Student: The target is a TCTP domain-containing protein from an oomycete: MLVWQDVFTEDEVMSDSNKVTPCKDMEGNLVSGMFQVESKTVAKGSDNVDIGCGDAFGGDDEQVDDSVETVNSVIDDTVGFGYIETGFDTKAELKTYLKSYFRKTMKHLKATNASDEDLAQFKTDAQEIVKFLVSMFKELQFYMFKSCDSEAGLAYAYYPDGAVAPIFCYIKWGLKEVKF

The starting binder is a nanobody: EVQLVESGGGLVQPGGSLRLSCAASGRSFSSDNMAWYRQAPGKGRELVAGILPDGGTYYADSVKGRFTISRDNAKNTLYLQMNSLRPEDTAVYYCAASSIPFGLRGFEREELYAYWGQGTLVTVSS

Computed backbone of the complex, before any changes:
Amino acid sequence: MLVWQDVFTEDEVMSDSNKVTPCKDMEGNLVSGMFQVESKTVAKGSDNVDIGCGDAFGGDDEQVDDSVETVNSVIDDTVGFGYIETGFDTKAELKTYLKSYFRKTMKHLKATNASDEDLAQFKTDAQEIVKFLVSMFKELQFYMFKSCDSEAGLAYAYYPDGAVAPIFCYIKWGLKEVKF
Amino acid sequence: EVQLVESGGGLVQPGGSLRLSCAASGRSFSSDNMAWYRQAPGKGRELVAGILPDGGTYYADSVKGRFTISRDNAKNTLYLQMNSLRPEDTAVYYCAASSIPFGLRGFEREELYAYWGQGTLVTVSS
Repeated sequence: MLVWQDVFTEDEVMSDSNKVTPCKDMEGNLVSGMFQVESKTVAKGSDNVDIGCGDAFGGDDEQVDDSVETVNSVIDDTVGFGYIETGFDTKAELKTYLKSYFRKTMKHLKATNASDEDLAQFKTDAQEIVKFLVSMFKELQFYMFKSCDSEAGLAYAYYPDGAVAPIFCYIKWGLKEVKF
Repeated sequence: EVQLVESGGGLVQPGGSLRLSCAASGRSFSSDNMAWYRQAPGKGRELVAGILPDGGTYYADSVKGRFTISRDNAKNTLYLQMNSLRPEDTAVYYCAASSIPFGLRGFEREELYAYWGQGTLVTVSS
């Protein structure tokens, strides 16, 4: 099983228990500095939503409507990774966050002896990432990881056409795979 | 325009050798994980070998000891040296690359690769 951590907080942020793929923009073009997971809407408590898994499901009546009984497979702190929703009021705030984040990430890459080729690729990727995320600003939802550190990385979520659960995108340069 | 182009395939007798090349263009792949996959007639695509940016390698059990993956980052080129070829090595061989940061266990995950070549046919037959 592949698990990724934020390099700054060491939060576990996603795994291949969800489908991990290269990141594509809304036109299908690759965003090589990012990668993504496909999330699912799942029943709280189990994957068999039609049964009372545990006593809470014996009340499938209206104390709790069906929308309250479902969770996202990536966001939820029990079945997922405990994401915390955040946001930006403007594209300018998002750009300010990204500038600070890329400055921090560049410092991290240098401190971990990244090659000149890696640093050049990071700079190219950073330009593409800003263009991508800003172009999608109105369609994005933003999440902090479990540590709730606003200066660390984020998950960037959007709904492709017709989807019932979002895709989460991540800046690859701020993630590392954890070995088992 | 990003491209991976394989070459070096052909017809070879059992026990023979071939060297495949994958010329990459349109971007540098020096920071990417790269791999060779193959697809035999009527079968799914399977990993042959993978190589990390730092040179760490991974091989499918069926080719270990016979095939050697290597890369030349200055030439943006991936290689596969295939020795002691067997009829079961007959397949279309694909070059693949991924920008997703994964270790050796990730090479078998076909869905992680964004870039694929068109393939080169290797036929091992007497």

How does it sit on the target?

Tutor: Mostly through CDR3. Numbering each chain sequentially, with no antibody scheme, binder Ile100 and Pro101 settle among target Trp4, Thr21, Pro22 and Phe35, while binder Leu112, Ala114 and Tyr115 cover target Val20, Pro22 and Leu30. Binder Arg105 and Arg109 form salt bridges with target Glu177 and Asp16, respectively, and CDR1 meets a target helix at Glu117 and Asp118. All structures and outcomes here are computed, not measured.

Student: Binder Tyr115 rests against target Leu30. Hypothetically, would tyrosine 115 to phenylalanine make binding worse or better?

Tutor: Far worse, by prediction, and the variant has no reliable pose. Only the hydroxyl is removed, which suggests it matters, though the Leu30 contact doesn't explain why.

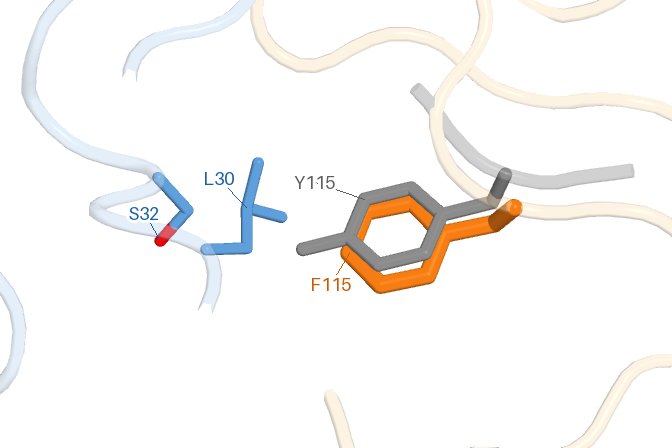
Tyrosine 115 to phenylalanine, with the old side chain in gray, the new one in orange, and target Leu30 and Ser32 in blue. Each close-up shows one of several predicted models, with close polar atoms joined by dashes; the text counts only contacts that most of the models share.

Student: Binder Arg109 pairs with Asp16 in a target loop. Where does arginine 109 to lysine land relative to the starting design?

Tutor: Above it in predicted binding, so the edit is carried forward. Lys109 keeps the salt bridge and also packs against target Leu2 and Asp16, although binder Arg105 loses its bridge to target Glu177. Lysine's slimmer tip may fit more snugly while supplying the same charge.

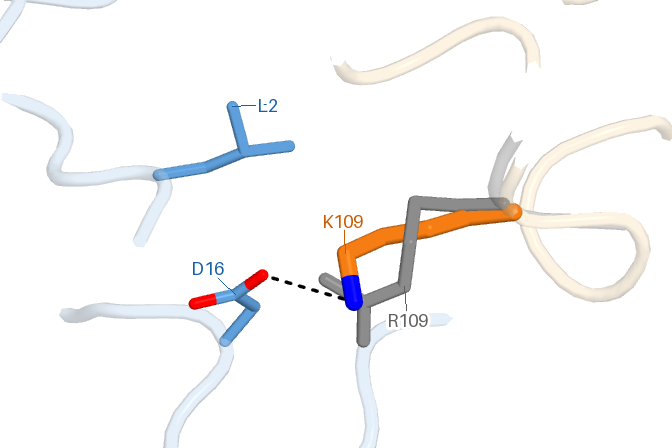
Arginine 109 to lysine, beside target Leu2 and Asp16.

Student: In CDR1, Ser31 hydrogen-bonds to target Asp118. I'm worried serine 31 to alanine might wreck binding. Should I be?

Tutor: Binding is predicted to worsen, so Ser31 stays. Alanine only grazes Asp118, and the likely cost is losing the hydroxyl that bonds to the carboxylate.

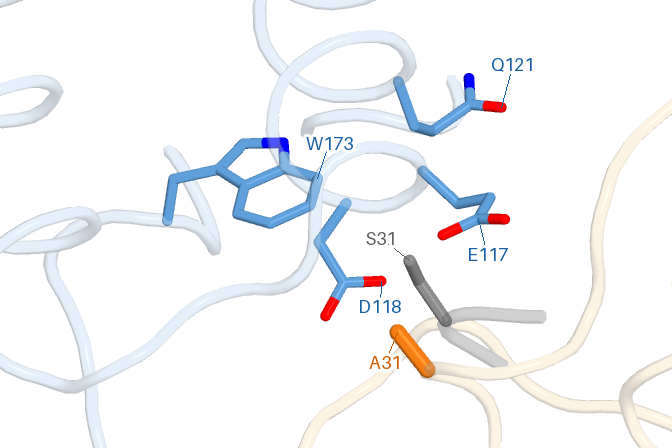
Serine 31 to alanine, with target Glu117, Asp118, Gln121 and Trp173.

Student: Binder Lys109 lies against target Leu2 and pairs with Asp16. Briefly: lysine 109 to glycine and binding?

Tutor: It is expected to impair it severely, and no dependable pose emerges. Glycine offers neither charge nor a side chain for packing, and it may loosen the loop too.

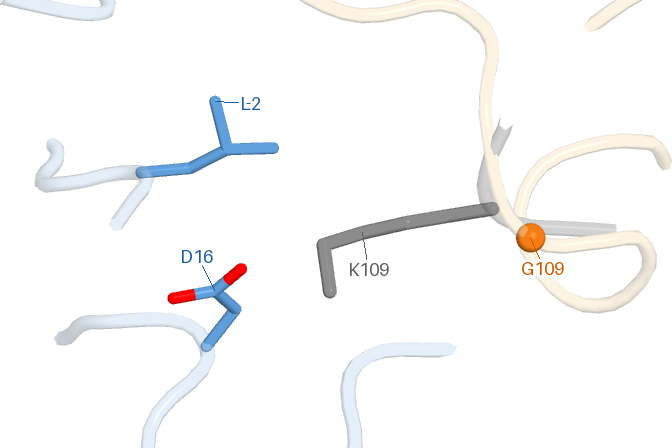
Lysine 109 to glycine, laid onto the earlier design's pose, with target Leu2 and Asp16.

Student: Ser30 in CDR1 now just brushes target Glu117. How does serine 30 to tyrosine look for binding?

Tutor: Unremarkable, with predicted binding about the same, so serine remains. The ring does lie against Glu117, but covering a charged, probably exposed side chain may bring little net benefit.

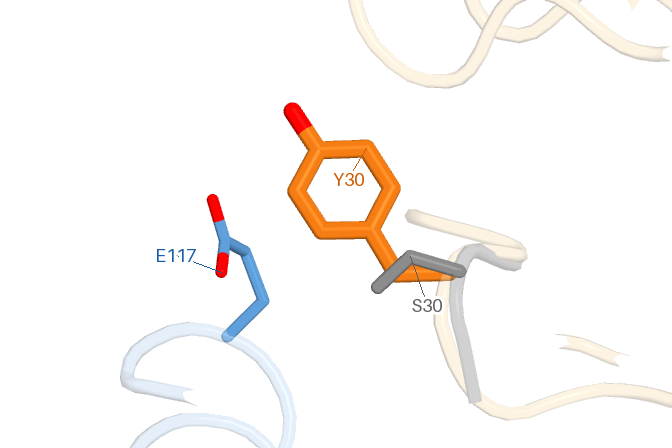
Serine 30 to tyrosine, beside target Glu117.

Student: Asp32 in CDR1 makes faint contact with target Lys172. Would aspartate 32 to asparagine make binding worse or better?

Tutor: Much worse, the predictions say, leaving the binder's placement uncertain. Asparagine is similar in size but neutral, so the negative charge may help accommodate Lys172 even without a close salt bridge.

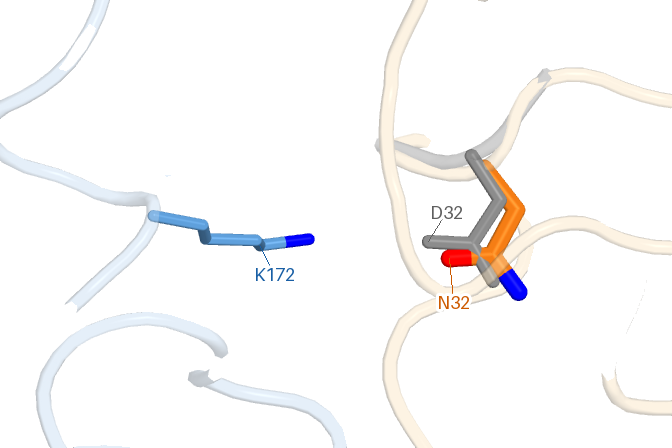
Aspartate 32 to asparagine, overlaid on the earlier design's pose, with target Lys172.

Student: Binder Pro101 packs against target Phe35 and Lys172, and its backbone hydrogen-bonds to target Trp4. Where does proline 101 to aspartate land relative to the best design so far?

Tutor: Far below it in modelled binding, with no trustworthy pose. A carboxylate probably suits this aromatic patch poorly, and the loop loses proline's rigidity.

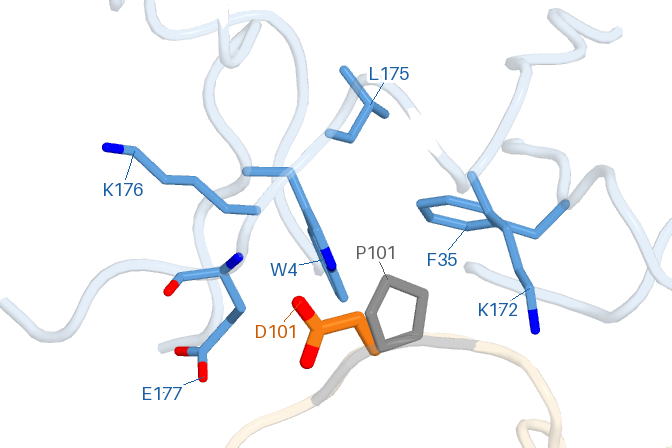
Proline 101 to aspartate, laid onto the earlier design's pose, with target residues including Trp4, Phe35 and Lys172.

Student: At that same spot against target Phe35, should I worry about proline 101 to serine?

Tutor: Yes, predicted binding drops steeply, and the pose is again unresolved. Since a small neutral residue also fares badly, charge can't be the whole explanation. Proline's ring probably provides both nonpolar packing and a useful backbone shape.

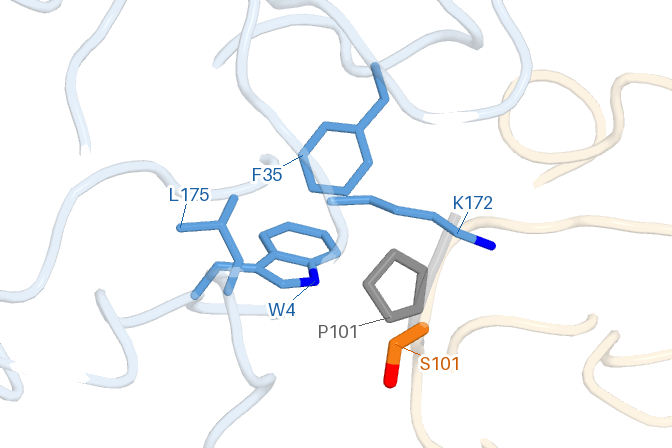
Proline 101 to serine, with target Trp4, Phe35, Lys172 and Leu175.

Student: Arg27 in CDR1 skims target Ser32 and Gln121. In brief, what does arginine 27 to asparagine do to binding?

Tutor: It greatly impairs it in the prediction, and no clear binding position is found. Such light contacts don't explain so large a loss.

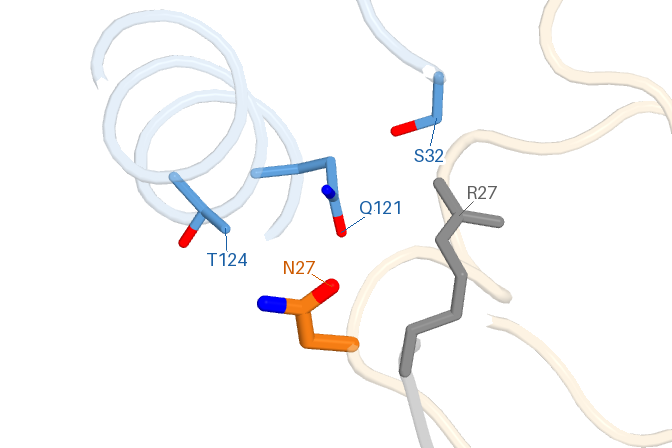
Arginine 27 to asparagine, overlaid on the earlier design's pose, with target Ser32, Gln121 and Thr124.

Student: Ser99 in CDR3 nestles against target Ser32 and Lys172. It hydrogen-bonds to the backbone of Ser32, and its own backbone bonds to Lys172. How does serine 99 to lysine look?

Tutor: Poor; computed binding deteriorates sharply, without a convincing pose. A long side chain may crowd this spot, and it would bring positive charge near Lys172.

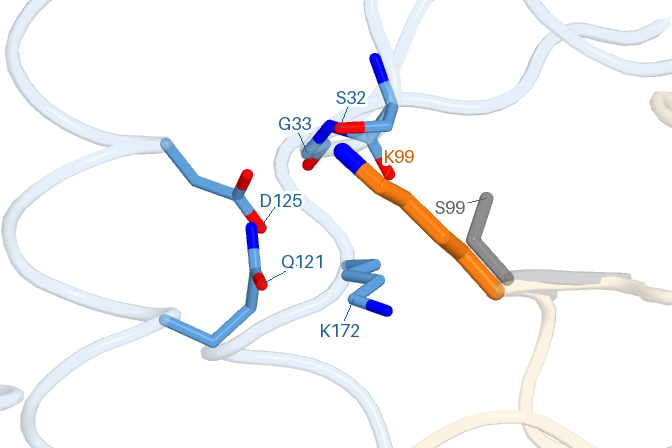
Serine 99 to lysine, laid onto the earlier design's pose, with target residues including Ser32, Asp125 and Lys172.

Student: Phe102 in CDR3 lightly touches target Leu2, Trp4 and Glu177. Hypothetically, is phenylalanine 102 to tyrosine worse or better?

Tutor: Far worse for predicted binding. Tyr102 packs against Leu2 and Trp4 and gains a backbone hydrogen bond to Glu177, but other contacts shift. Binder Ser30 replaces Ser31 in bonding to target Asp118, binder Pro101 and Lys109 lose some packing, and binder Arg27 approaches the like-charged target Lys172. Accommodating the hydroxyl may disturb the wider fit.

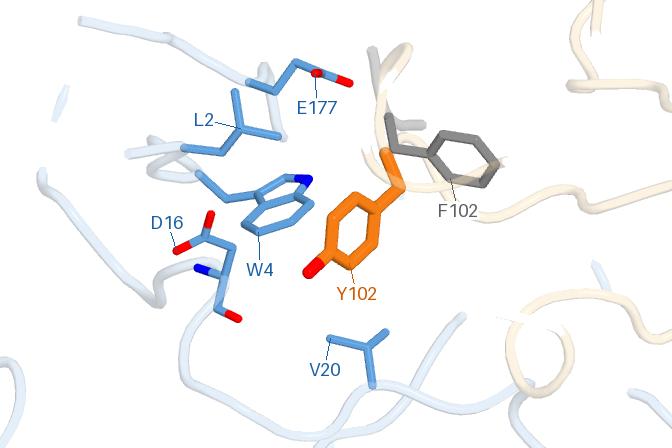
Phenylalanine 102 to tyrosine, with target Leu2, Trp4, Asp16, Val20 and Glu177.

Student: Back to binder Ser30, at the fringe of target Glu117. Where does serine 30 to lysine land against the best design so far?

Tutor: Far below it, by prediction, with no settled pose. The nearby acidic residues might seem to invite lysine, and tyrosine's bulk is tolerated here, so the contacts leave this unexplained.

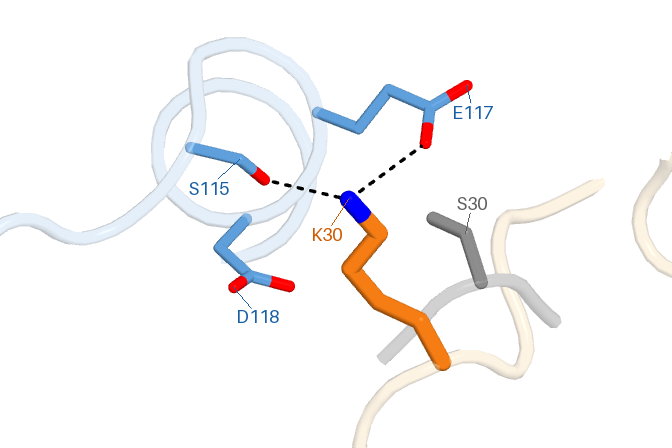
Serine 30 to lysine, with target Ser115, Glu117 and Asp118.

Student: Binder Ser99 still bonds to target Ser32 and Lys172. Should I worry that serine 99 to glutamate might wreck binding?

Tutor: Yes, it is predicted to become much weaker. Glu99 makes a salt bridge with Lys172 and hydrogen bonds to target Ser32 and the Gly33 backbone, but sits near negatively charged target Asp125. Binder Arg27 also nears Lys172, while binder Pro101 loses its packing there. Repulsion and bulk plausibly outweigh the new bonds.

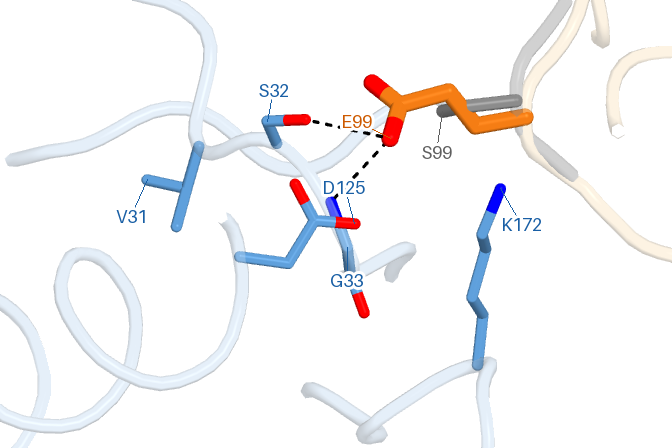
Serine 99 to glutamate, with target Val31, Ser32, Gly33, Asp125 and Lys172.

Student: Same serine, same neighbors. Briefly: serine 99 to threonine and binding?

Tutor: It improves predicted binding, and joins Lys109 in the best design so far. Thr99 keeps the packing on target Ser32 and the backbone bond to Lys172, though it loses the hydrogen bond to Ser32 and the packing on Lys172. Binder Arg105 gains a hydrogen bond to the backbone of target Met1. A compact, branched side chain may steady the loop without crowding it.

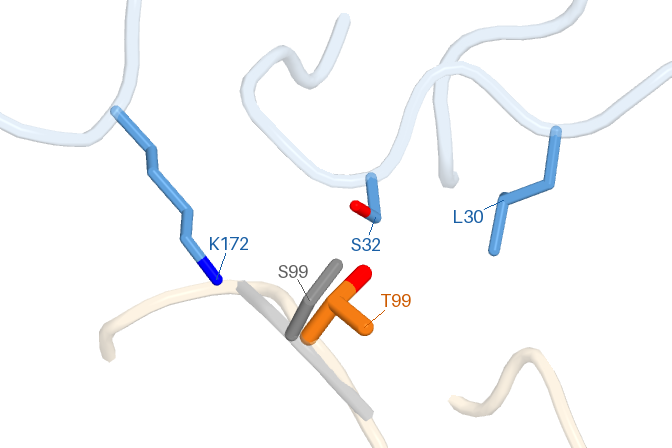
Serine 99 to threonine, with target Leu30, Ser32 and Lys172.

Student: Binder Lys109 retains its contacts with target Leu2 and Asp16. How does lysine 109 to asparagine look?

Tutor: Poor, with a large fall in expected binding. Asn109 makes no lasting contact with the target. Together with the glycine trial, this suggests the position needs reach and positive charge.

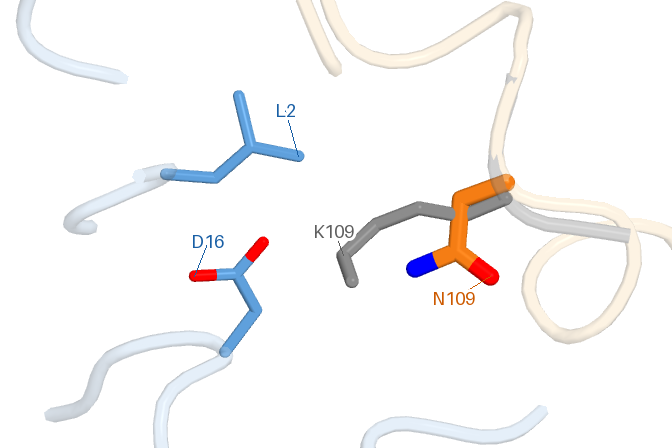
Lysine 109 to asparagine, beside target Leu2 and Asp16.

Student: Binder Phe102 still sits loosely by target Leu2, Trp4 and Glu177. Would phenylalanine 102 to histidine make binding worse or better?

Tutor: Much worse, as modelled. His102 keeps only a glancing contact with Glu177, and binder Arg105 loses its bond to target Met1. Histidine and tyrosine both add polarity, so this site seems to prefer a nonpolar ring.

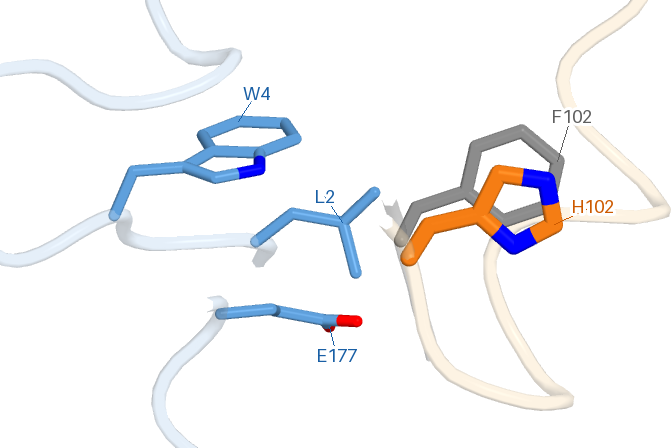
Phenylalanine 102 to histidine, with target Leu2, Trp4 and Glu177.

Student: Which design stands highest overall?

Tutor: The one combining arginine 109 to lysine with serine 99 to threonine. It is predicted to bind far better than the start, with a confidently modelled interface: EVQLVESGGGLVQPGGSLRLSCAASGRSFSSDNMAWYRQAPGKGRELVAGILPDGGTYYADSVKGRFTISRDNAKNTLYLQMNSLRPEDTAVYYCAASTIPFGLRGFEKEELYAYWGQGTLVTVSS

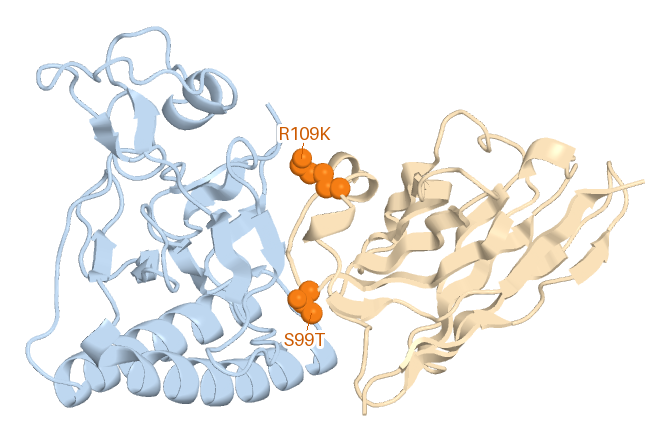
The final complex, with the target in pale blue, the binder in pale orange, and the changed side chains, Thr99 and Lys109, as orange spheres.

Student: What does this target want from a binder?

Tutor: The predictions favor a largely nonpolar CDR3 surface: Ile100 and Pro101 around target Pro22 and Phe35, and Leu112, Ala114 and Tyr115 across target Val20, Pro22 and Leu30. The backbone at binder positions 99, 101 and 103 bonds to target Lys172, Trp4 and Glu177, respectively. Around that core, they favor a compact residue at 99, preferably threonine, a long positive one at 109, preferably lysine, to meet target Asp16, and a hydroxyl at 31 for target Asp118.

They disfavor long charged side chains at 99, short neutral ones at 109, more polar rings at 102, lysine at 30, and losing Pro101 or the Tyr115 hydroxyl. They also favor keeping binder Arg27, Asp32 and Phe102: a residue that hardly meets the target isn't necessarily free to change.